Nanobody substitutions against a bacterial DUF1353 domain-containing protein

Target, a bacterial DUF1353 domain-containing protein: MTPAGRTELPGIGVVVPLGRIKEICLAHGLSELWRKIEADPPPRPFKSDGCSLWFDAWEGTDLYPACFLHDLKYWAGRDDDDPAERLIADAELMIDVARAGEPRMAEIMFQGVRVGGHPVFRRSFSWGFGRR

Starting nanobody, numbered sequentially along its chain: EVQLLESGGGEVQPGGSLRLSCAASGFNSDLMVLSWYRQAPGKQREWVSTILVNDFTYYAESVKGRFTISRDNAKNTLYLQMSSLRAEDTAVYYCAASHYGRYRSGHGYYWGQGTLVTVKP

In silico complex, binder last:
Amino acid sequence: MTPAGRTELPGIGVVVPLGRIKEICLAHGLSELWRKIEADPPPRPFKSDGCSLWFDAWEGTDLYPACFLHDLKYWAGRDDDDPAERLIADAELMIDVARAGEPRMAEIMFQGVRVGGHPVFRRSFSWGFGRR
Amino acid sequence: EVQLLESGGGEVQPGGSLRLSCAASGFNSDLMVLSWYRQAPGKQREWVSTILVNDFTYYAESVKGRFTISRDNAKNTLYLQMSSLRAEDTAVYYCAASHYGRYRSGHGYYWGQGTLVTVKP
Repeated sequence: MTPAGRTELPGIGVVVPLGRIKEICLAHGLSELWRKIEADPPPRPFKSDGCSLWFDAWEGTDLYPACFLHDLKYWAGRDDDDPAERLIADAELMIDVARAGEPRMAEIMFQGVRVGGHPVFRRSFSWGFGRR
Repeated sequence: EVQLLESGGGEVQPGGSLRLSCAASGFNSDLMVLSWYRQAPGKQREWVSTILVNDFTYYAESVKGRFTISRDNAKNTLYLQMSSLRAEDTAVYYCAASHYGRYRSGHGYYWGQGTLVTVKP
């Protein structure tokens, strides 16, 4: 069985139950994220909107897995989180997209989520969207 | 295993400057996220500054314009240049690092043991 790859992630808009979120977190080495979710589950169900304001694929590279994991981190965000938590989640998106083979798109997407992901915007892709 | 060692702390008068260093060892991959945190007596640890692998820098509002984070990849060393120091900057300063693949390994940050900065009243 492959680790949770692109074809095995729930699709855009699919409600993902907590048990599946646990499996995804553990398969991607996100046990710290899972502990945060387990300790204080967001009240709204999780569903990914993909890369939001960006393409889910770019020049033949599938960017959805990077965006999915980023959405999970944002969904689980808390209002009282250290501001560095969102910065780190955004940096991890940049790293994931660059490792997928798109380093220039990675920097563009990073800058976009630094601006558009701020919790003041109260959007489905802003920090903490599972708790509002 | 990554080991981090801070140095450069000490006593300073208000308005003074200090430069903190953090030497990293046991590390042979890209340091992707390098940060300084601080903990004042009786307070929770708070984030100060972060530098990313692409040299983008970020600062807590309380230190913007006074502190500068930088790094020297050849020496595996992180720096924090502090200026215009104030009494509220008194704290133990910690460096922290997250290497490439953090989300896959389940590890959080690696932490140093800290260096004390005292700004006299």

All structures and binding outcomes here were computed, not measured.

1. The mutant carrying M32E and T50Y, set against the starting design, was predicted to be a roughly equivalent binder. In CDR1, Glu32 lay against the target's Ile95, as methionine had. In CDR2, Tyr50 kept threonine's contact with target Leu87 and also reached Phe110. The binder's Arg104 gained a salt bridge to target Asp96, but its Trp47, Leu52 and Tyr58 each lost some packing, so gains and losses may have cancelled. The starting design remained the incumbent.

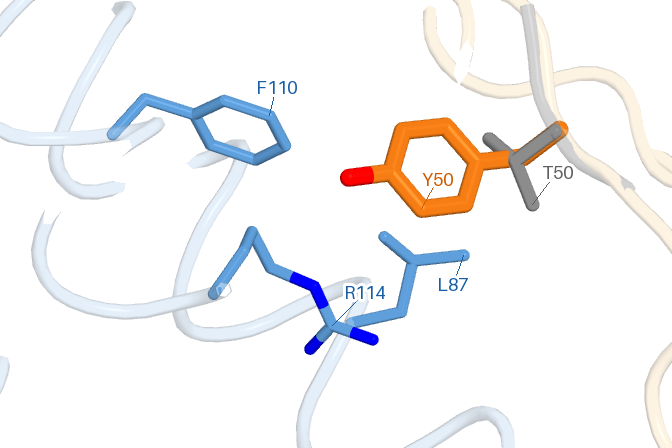
T50Y near target Leu87, Phe110 and Arg114, with the old binder laid onto the new pose (old side chain gray, new one orange, target residues blue). These views use one predicted model apiece and draw its polar contacts as dashes; the text counts only contacts that most of the models share.

2. With the incumbent as the baseline, V33L raised predicted affinity. Val33 in CDR1 had only grazed the target's Ile88 and Ala91, whereas the longer leucine settled against Ile88. Nearby, the binder's Met32 gained contacts with target Ile88 and Glu92, and its Asp30 formed a salt bridge with target Arg99. A little more hydrophobic reach probably seated the loop better on this helix. The mutant became the incumbent.

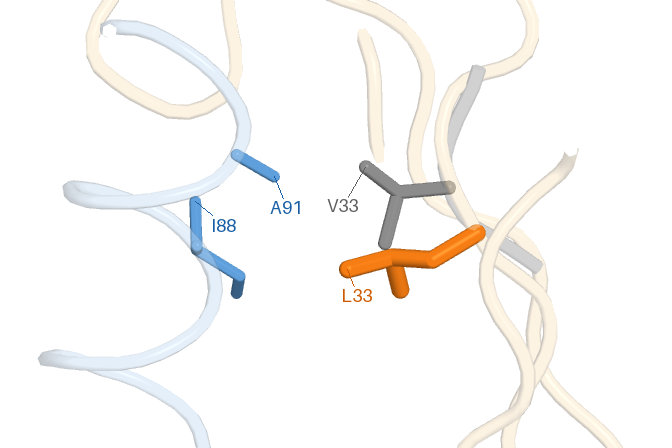
V33L beside target Ile88 and Ala91.

3. Predicted binding after M32N and F56L was weaker. The binder's Met32 had covered target Ile88, Ala91, Glu92 and Ile95, but the short, polar asparagine held no lasting contact. In CDR2, Phe56 had rested on target Phe110 and Gln111, while leucine only brushed Phe110. The binder shifted and lost its Asp30 salt bridge. Either loss of packing could have been responsible, and neither substitution was kept.

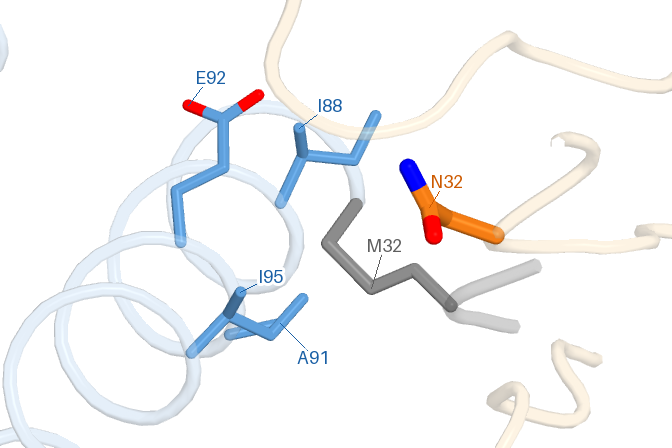
M32N with target Ile88, Ala91, Glu92 and Ile95.

4. Introducing M32F and Y100R greatly lowered the binder's predicted affinity. Phe32 retained only target Ala91 and Ile95 from methionine's patch. In CDR3, Tyr100 had lain across target Glu92, Ile95, Asp96 and Arg99 and hydrogen-bonded to Asp96, whereas arginine scarcely reached Ile95. The pose moved, and the binder's Gly101 and Arg102 lost polar links to target Glu92 and Glu85, respectively. Disturbing both loops on the same helix may explain the size of the drop. The pair was discarded.

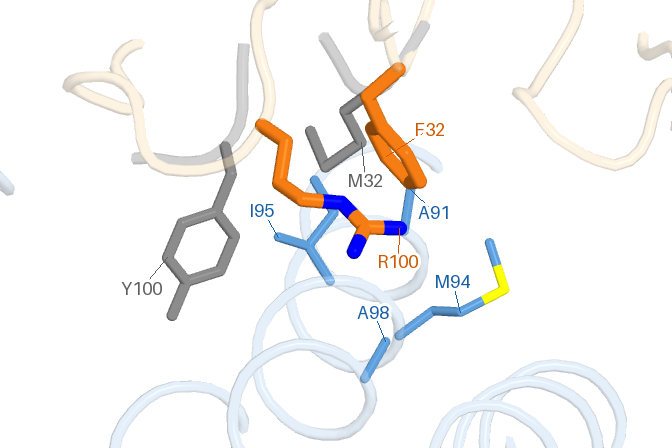
Y100R and M32F near target Ala91, Met94, Ile95 and Ala98, with the old binder laid onto the new pose.

5. Y100R alone was predicted to be unfavorable for binding. Arg100 touched target Ile95 and formed a salt bridge with Asp96, but it gave up tyrosine's broad packing and brought positive charge close to target Lys73. The binder shifted, drawing its Met32 away from target Ile88 and Ala91. The new salt bridge apparently could not repay these costs, and the incumbent stood.

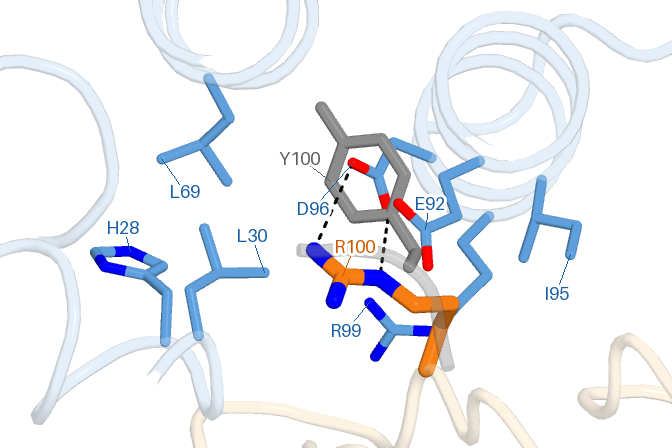
Y100R among target residues including Glu92, Ile95, Asp96 and Arg99, with the old binder laid onto the new pose.

6. According to the prediction, the mutant with R102P and Y103R bound far worse than the incumbent. In CDR3, Arg102 had paired with target Glu85, leaned on Ile88 and made a backbone hydrogen bond to Glu92. The binder's Tyr103 had bonded backbone to backbone with target Glu32 and Leu33, besides contacting Lys73 and Glu85. The mutant could not be placed reliably, so its contacts were unknown. Proline restricts the backbone and lacks an amide hydrogen, which may have distorted the loop, but its effect was not isolated. Both substitutions were dropped.

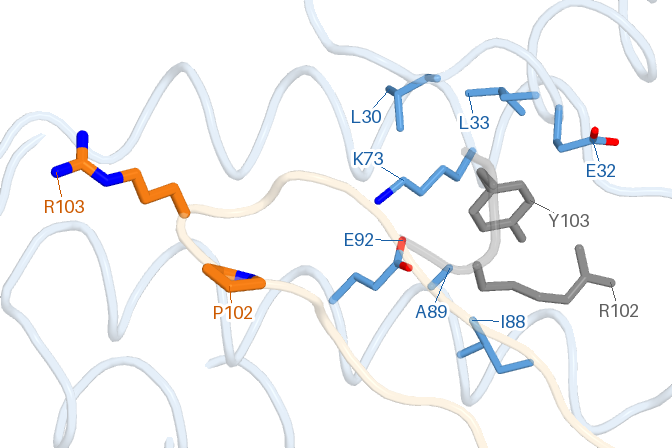
R102P and Y103R laid onto the earlier design's pose, near target Glu32, Leu33, Lys73, Ile88 and Glu92.

7. The mutant combining R102P, S105T and H107R, set against the incumbent, was a far weaker predicted binder. None of the new CDR3 residues engaged the target steadily. The binder's Ser105 had made only glancing contacts and its His107 no stable ones, so the main direct loss was at position 102. CDR1 also lost packing and its salt bridge. Proline was again a plausible cause, though again not tested alone, and the mutant was set aside.

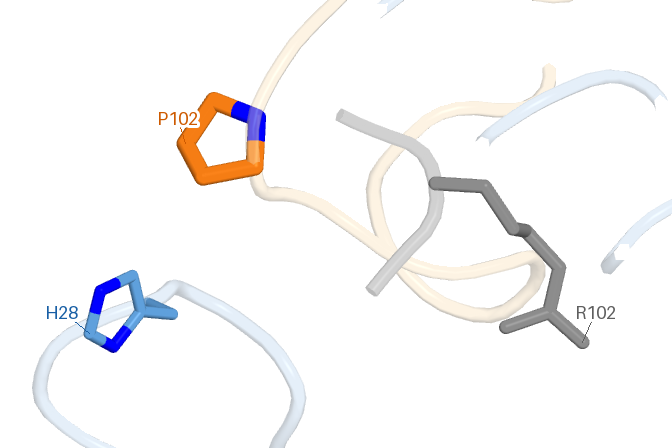
R102P with target His28, the old binder laid onto the new pose.

8. Relative to the incumbent, D30Q with R104N kept predicted affinity near baseline. Gln30 replaced the CDR1 salt bridge to target Arg99 with a hydrogen bond. In CDR3, Arg104 had bonded to the backbone of target His28 and touched Gly29 and Leu30, while asparagine lay against Ile88 instead. The binder's Arg102 lost its links to target Glu85, Ile88 and Glu92, and the contacts did not explain why this cost so little. The incumbent was retained.

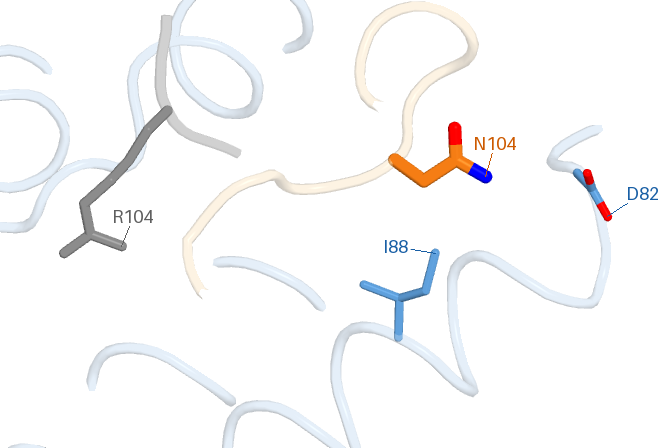
R104N near target Asp82 and Ile88, with the old binder laid onto the new pose.

9. Modelled binding after F56Y, Y58E and H107R was stronger. In CDR2, Tyr56 kept an aromatic ring on target Phe110 and touched Leu87 in place of Gln111. The binder's Glu58 exchanged tyrosine's packing against target Leu87 and Phe110 for a salt bridge with Arg114. In CDR3, Arg107, like histidine, had no stable partner. CDR2 plausibly benefited from adding a charge pair while still covering the hydrophobic patch, although no substitution was isolated. All three entered the new incumbent.

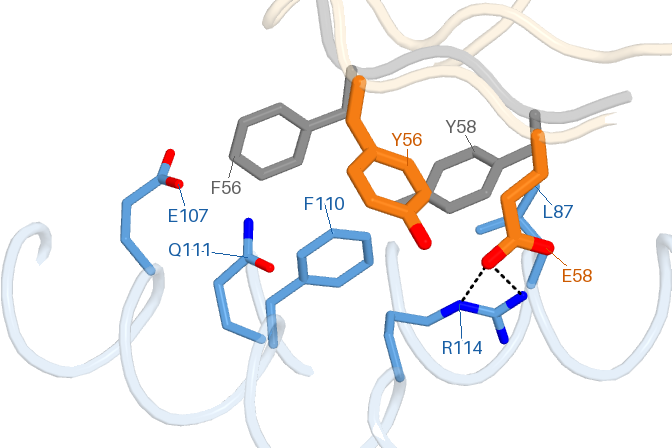
F56Y and Y58E with target Leu87, Glu107, Phe110, Gln111 and Arg114.

10. Introducing L52M and Y100Q sharply lowered computed affinity. Met52 in CDR2 kept leucine's contacts with target Ala91 and Phe110 but lost Leu87. The binder's Gln100 touched target Ile95 and hydrogen-bonded to Arg99, giving up tyrosine's wider packing and its bond to Asp96. The salt bridge from binder Asp30 also disappeared. The result fitted a preference for tyrosine at position 100, though L52M may have contributed. Neither was carried forward.

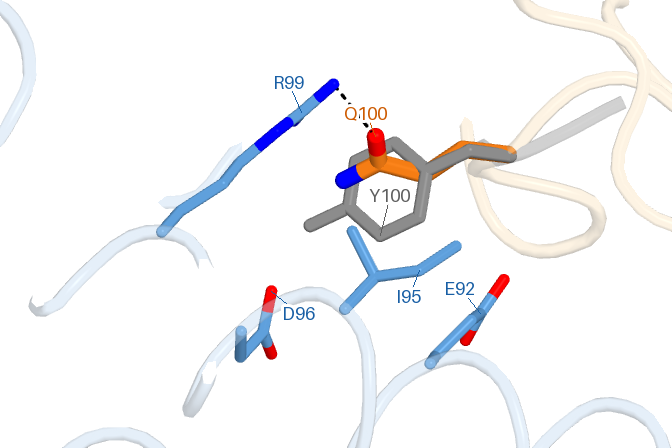
Y100Q with target Glu92, Ile95, Asp96 and Arg99.

11. M32F alone was unfavorable for predicted binding. Where methionine had spanned target Ile88, Ala91, Glu92 and Ile95, phenylalanine found no lasting contact. The binder's Leu33 gained contact with target Ile88, but its Asp30 salt bridge and the packing of its Tyr100 against target Asp96 were lost. A flexible chain probably followed this helical surface better than a rigid ring, so hydrophobicity alone seemed insufficient. Met32 stayed.

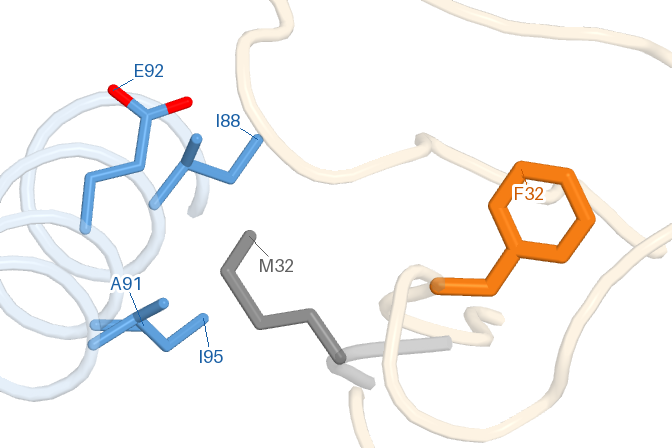
M32F beside target Ile88, Ala91, Glu92 and Ile95.

12. According to the prediction, the mutant with N54H and R104N bound worse than the incumbent. In CDR2, His54 traded asparagine's hydrogen bond to target Glu107 for contact with Met94. The binder's Asn104 lost arginine's hold on target His28 and Gly29, and its neighbors Arg102 and Tyr103 also lost contacts. R104N had been tolerated in mutant 8, which cast some suspicion on N54H, but the background and accompanying substitution differed. The incumbent was unchanged.

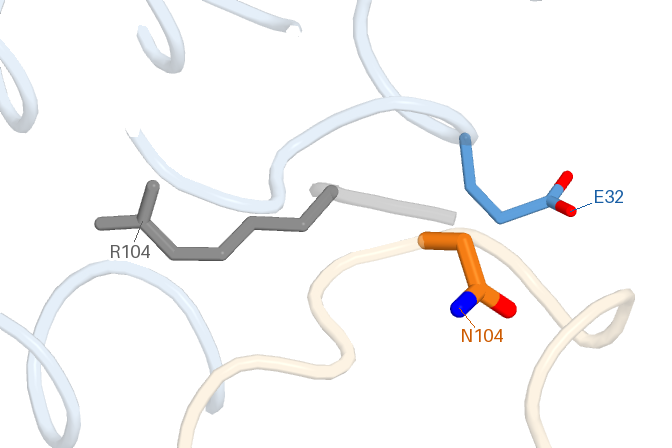
R104N with target Glu32, the old binder laid onto the new pose.

13. The mutant carrying Y103L and S105G, set against the incumbent, was predicted to be a weaker binder. Leu103 kept none of tyrosine's contacts with target Glu32, Leu33, Lys73 and Glu85, and Gly105 lost serine's faint touch on target Ser31 and Glu32. The pose changed, with the binder's Tyr100 and Arg102 also losing contacts. Tyr103 may have helped brace CDR3 in the incumbent's arrangement, or glycine may have loosened the loop. The pair was not kept.

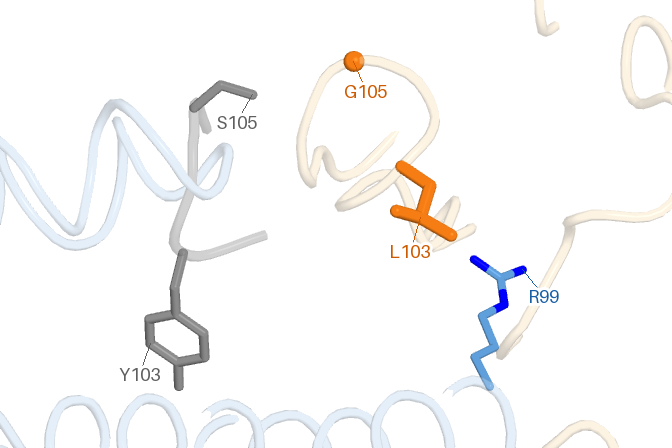
Y103L and S105G with target Arg99, the old binder laid onto the new pose.

14. With the incumbent as the baseline, S98V and Y109R together raised predicted affinity. In CDR3, Ser98 had lacked a steady partner, whereas valine rested on target Ile88. The binder's Arg109 left tyrosine's place on that isoleucine and formed salt bridges with target Glu32 and Glu85. The binder shifted, so that its framework Trp47 took over packing against target Asp82 from Tyr37, and its Tyr100 gained a backbone hydrogen bond to target Arg99. The substitutions may have been complementary, one covering hydrophobic surface and the other matching nearby acids. This mutant became the incumbent.

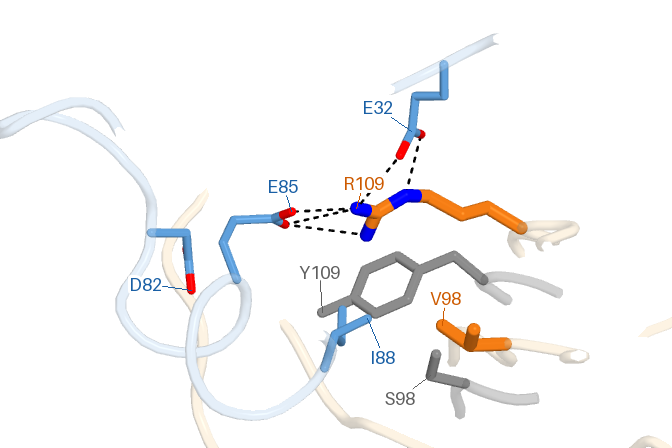
S98V and Y109R with target Glu32, Asp82, Glu85 and Ile88.

15. Predicted binding after E58I was much weaker. The binder's Glu58 had lain against target Leu87 while pairing with Arg114, and isoleucine only skimmed both. In CDR3, Tyr100 and Gly101 also lost backbone hydrogen bonds to target Arg99. This single substitution suggested that the charge pair helped position the whole binder, a job the branched, nonpolar side chain could not do. Glu58 was retained.

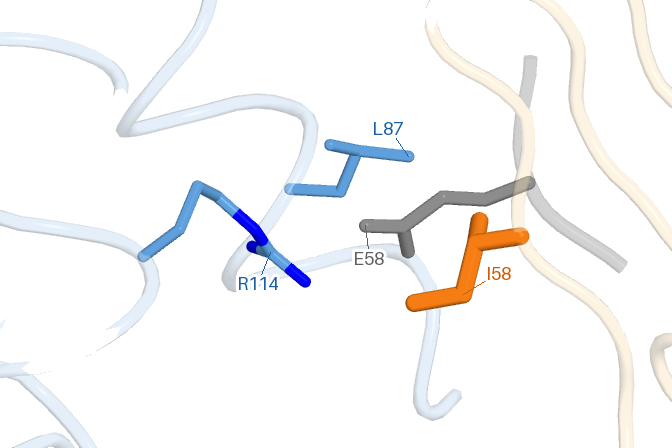
E58I beside target Leu87 and Arg114.

16. Introducing Y100F and R104G greatly lowered modelled affinity. Phe100 still met the target helix, at Ala91, Glu92 and Ile95, but the hydrogen bonds to Asp96 and Arg99 were gone. Binder position 104 made only marginal contacts before and after, while Met32 lost much of its packing. Tyrosine's hydroxyl may have held the ring in register, although extra flexibility from glycine could also have mattered. The incumbent stood.

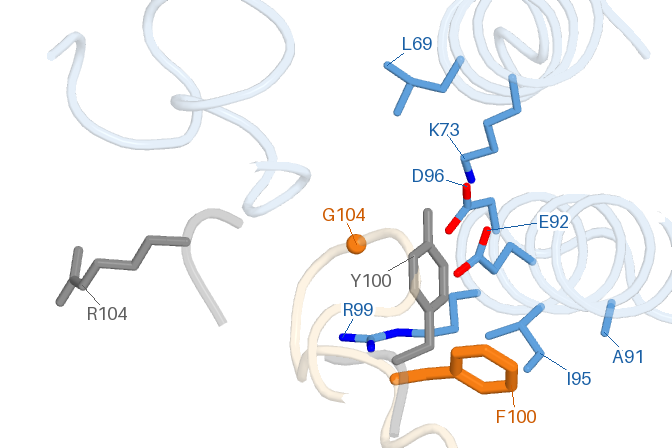
Y100F and R104G among target residues including Ala91, Glu92, Ile95, Asp96 and Arg99.

17. Y103R alone was roughly neutral for predicted binding. In the pose adopted with mutant 14, the binder's Tyr103 had left its earlier hydrogen bonds and lay against target loop residues Gly5 and Arg6. Arginine only brushed target Met1, Ala27, His28 and Gly29. The ring's newer contacts apparently contributed little, a reminder that a position's importance can depend on the pose. The substitution was not adopted.

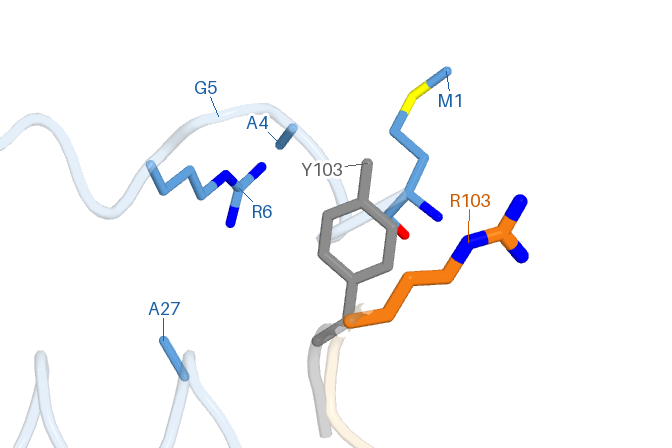
Y103R with target Met1, Ala4, Gly5, Arg6 and Ala27.

18. According to the prediction, the mutant with L52V and R109Q bound worse than the incumbent. The shorter Val52 kept target Leu87 but no longer reached Ala91 or Phe110. The uncharged Gln109 lost arginine's salt bridges to target Glu32 and Glu85 and found no replacement. The pose moved, and the binder's Arg107 lost a backbone bond to target Gly29. Lost packing and lost charge pairing were both plausible causes, and the pair was discarded.

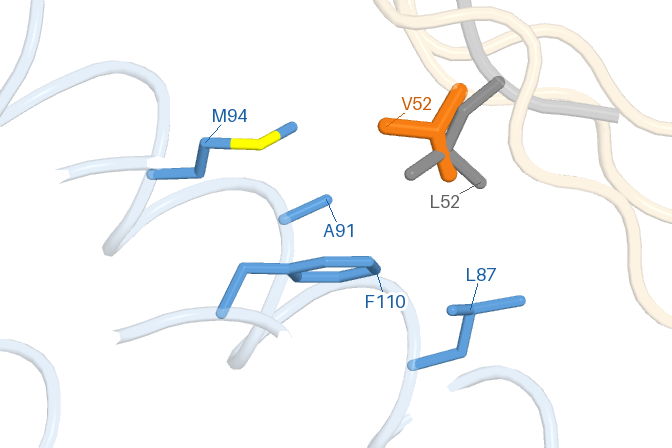
L52V with target Leu87, Ala91, Met94 and Phe110.

The best design overall was mutant 14, which carried V33L, F56Y, Y58E, S98V, H107R and Y109R. It was predicted to bind far better than the starting nanobody, and its interface was modelled with confidence.

Final sequence: EVQLLESGGGEVQPGGSLRLSCAASGFNSDLMLLSWYRQAPGKQREWVSTILVNDYTEYAESVKGRFTISRDNAKNTLYLQMSSLRAEDTAVYYCAAVHYGRYRSGRGRYWGQGTLVTVKP

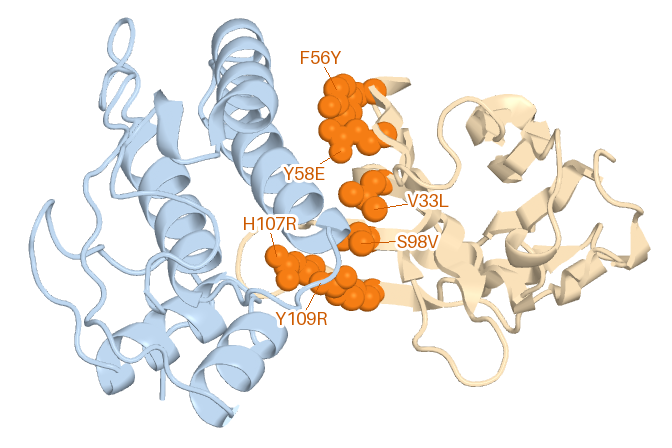
The final complex, with the target pale blue, the binder pale orange and the side chains that differ from the start shown as orange spheres.

The predictions favored a binder that covered the target helix from Leu87 to Ile95 with well-fitted nonpolar side chains. On the binder, these were a flexible Met32 along the helix, Leu33 and Val98 against target Ile88, and Leu52 spanning target Leu87, Ala91 and Phe110. An aromatic residue at binder position 56 also covered Phe110, and framework Trp47 rested on target Asp82 to Ala84. At binder position 100 they favored tyrosine, which combined broad packing with a hydrogen bond to target Asp96; every mutant that replaced it had weaker predicted binding.

Around this core, the predictions favored complementary polar groups. The clearest case was binder Glu58 opposite target Arg114. The binder's Arg109 facing target Glu32 and Glu85, and its Asn54 facing target Glu107, were supported only by combined substitutions. Its Arg107 paired with target Glu32 and Glu92 in the final pose, while its Asp30, opposite target Arg99, appeared to tolerate glutamine.

The predictions argued against phenylalanine at binder position 32, isoleucine at 58 and arginine at 100. Less directly, they disfavored proline at 102 and smaller side chains at 52 and 56. A new salt bridge did not by itself ensure better predicted binding: in the improved mutants, charge pairs were added while the hydrophobic surface stayed covered.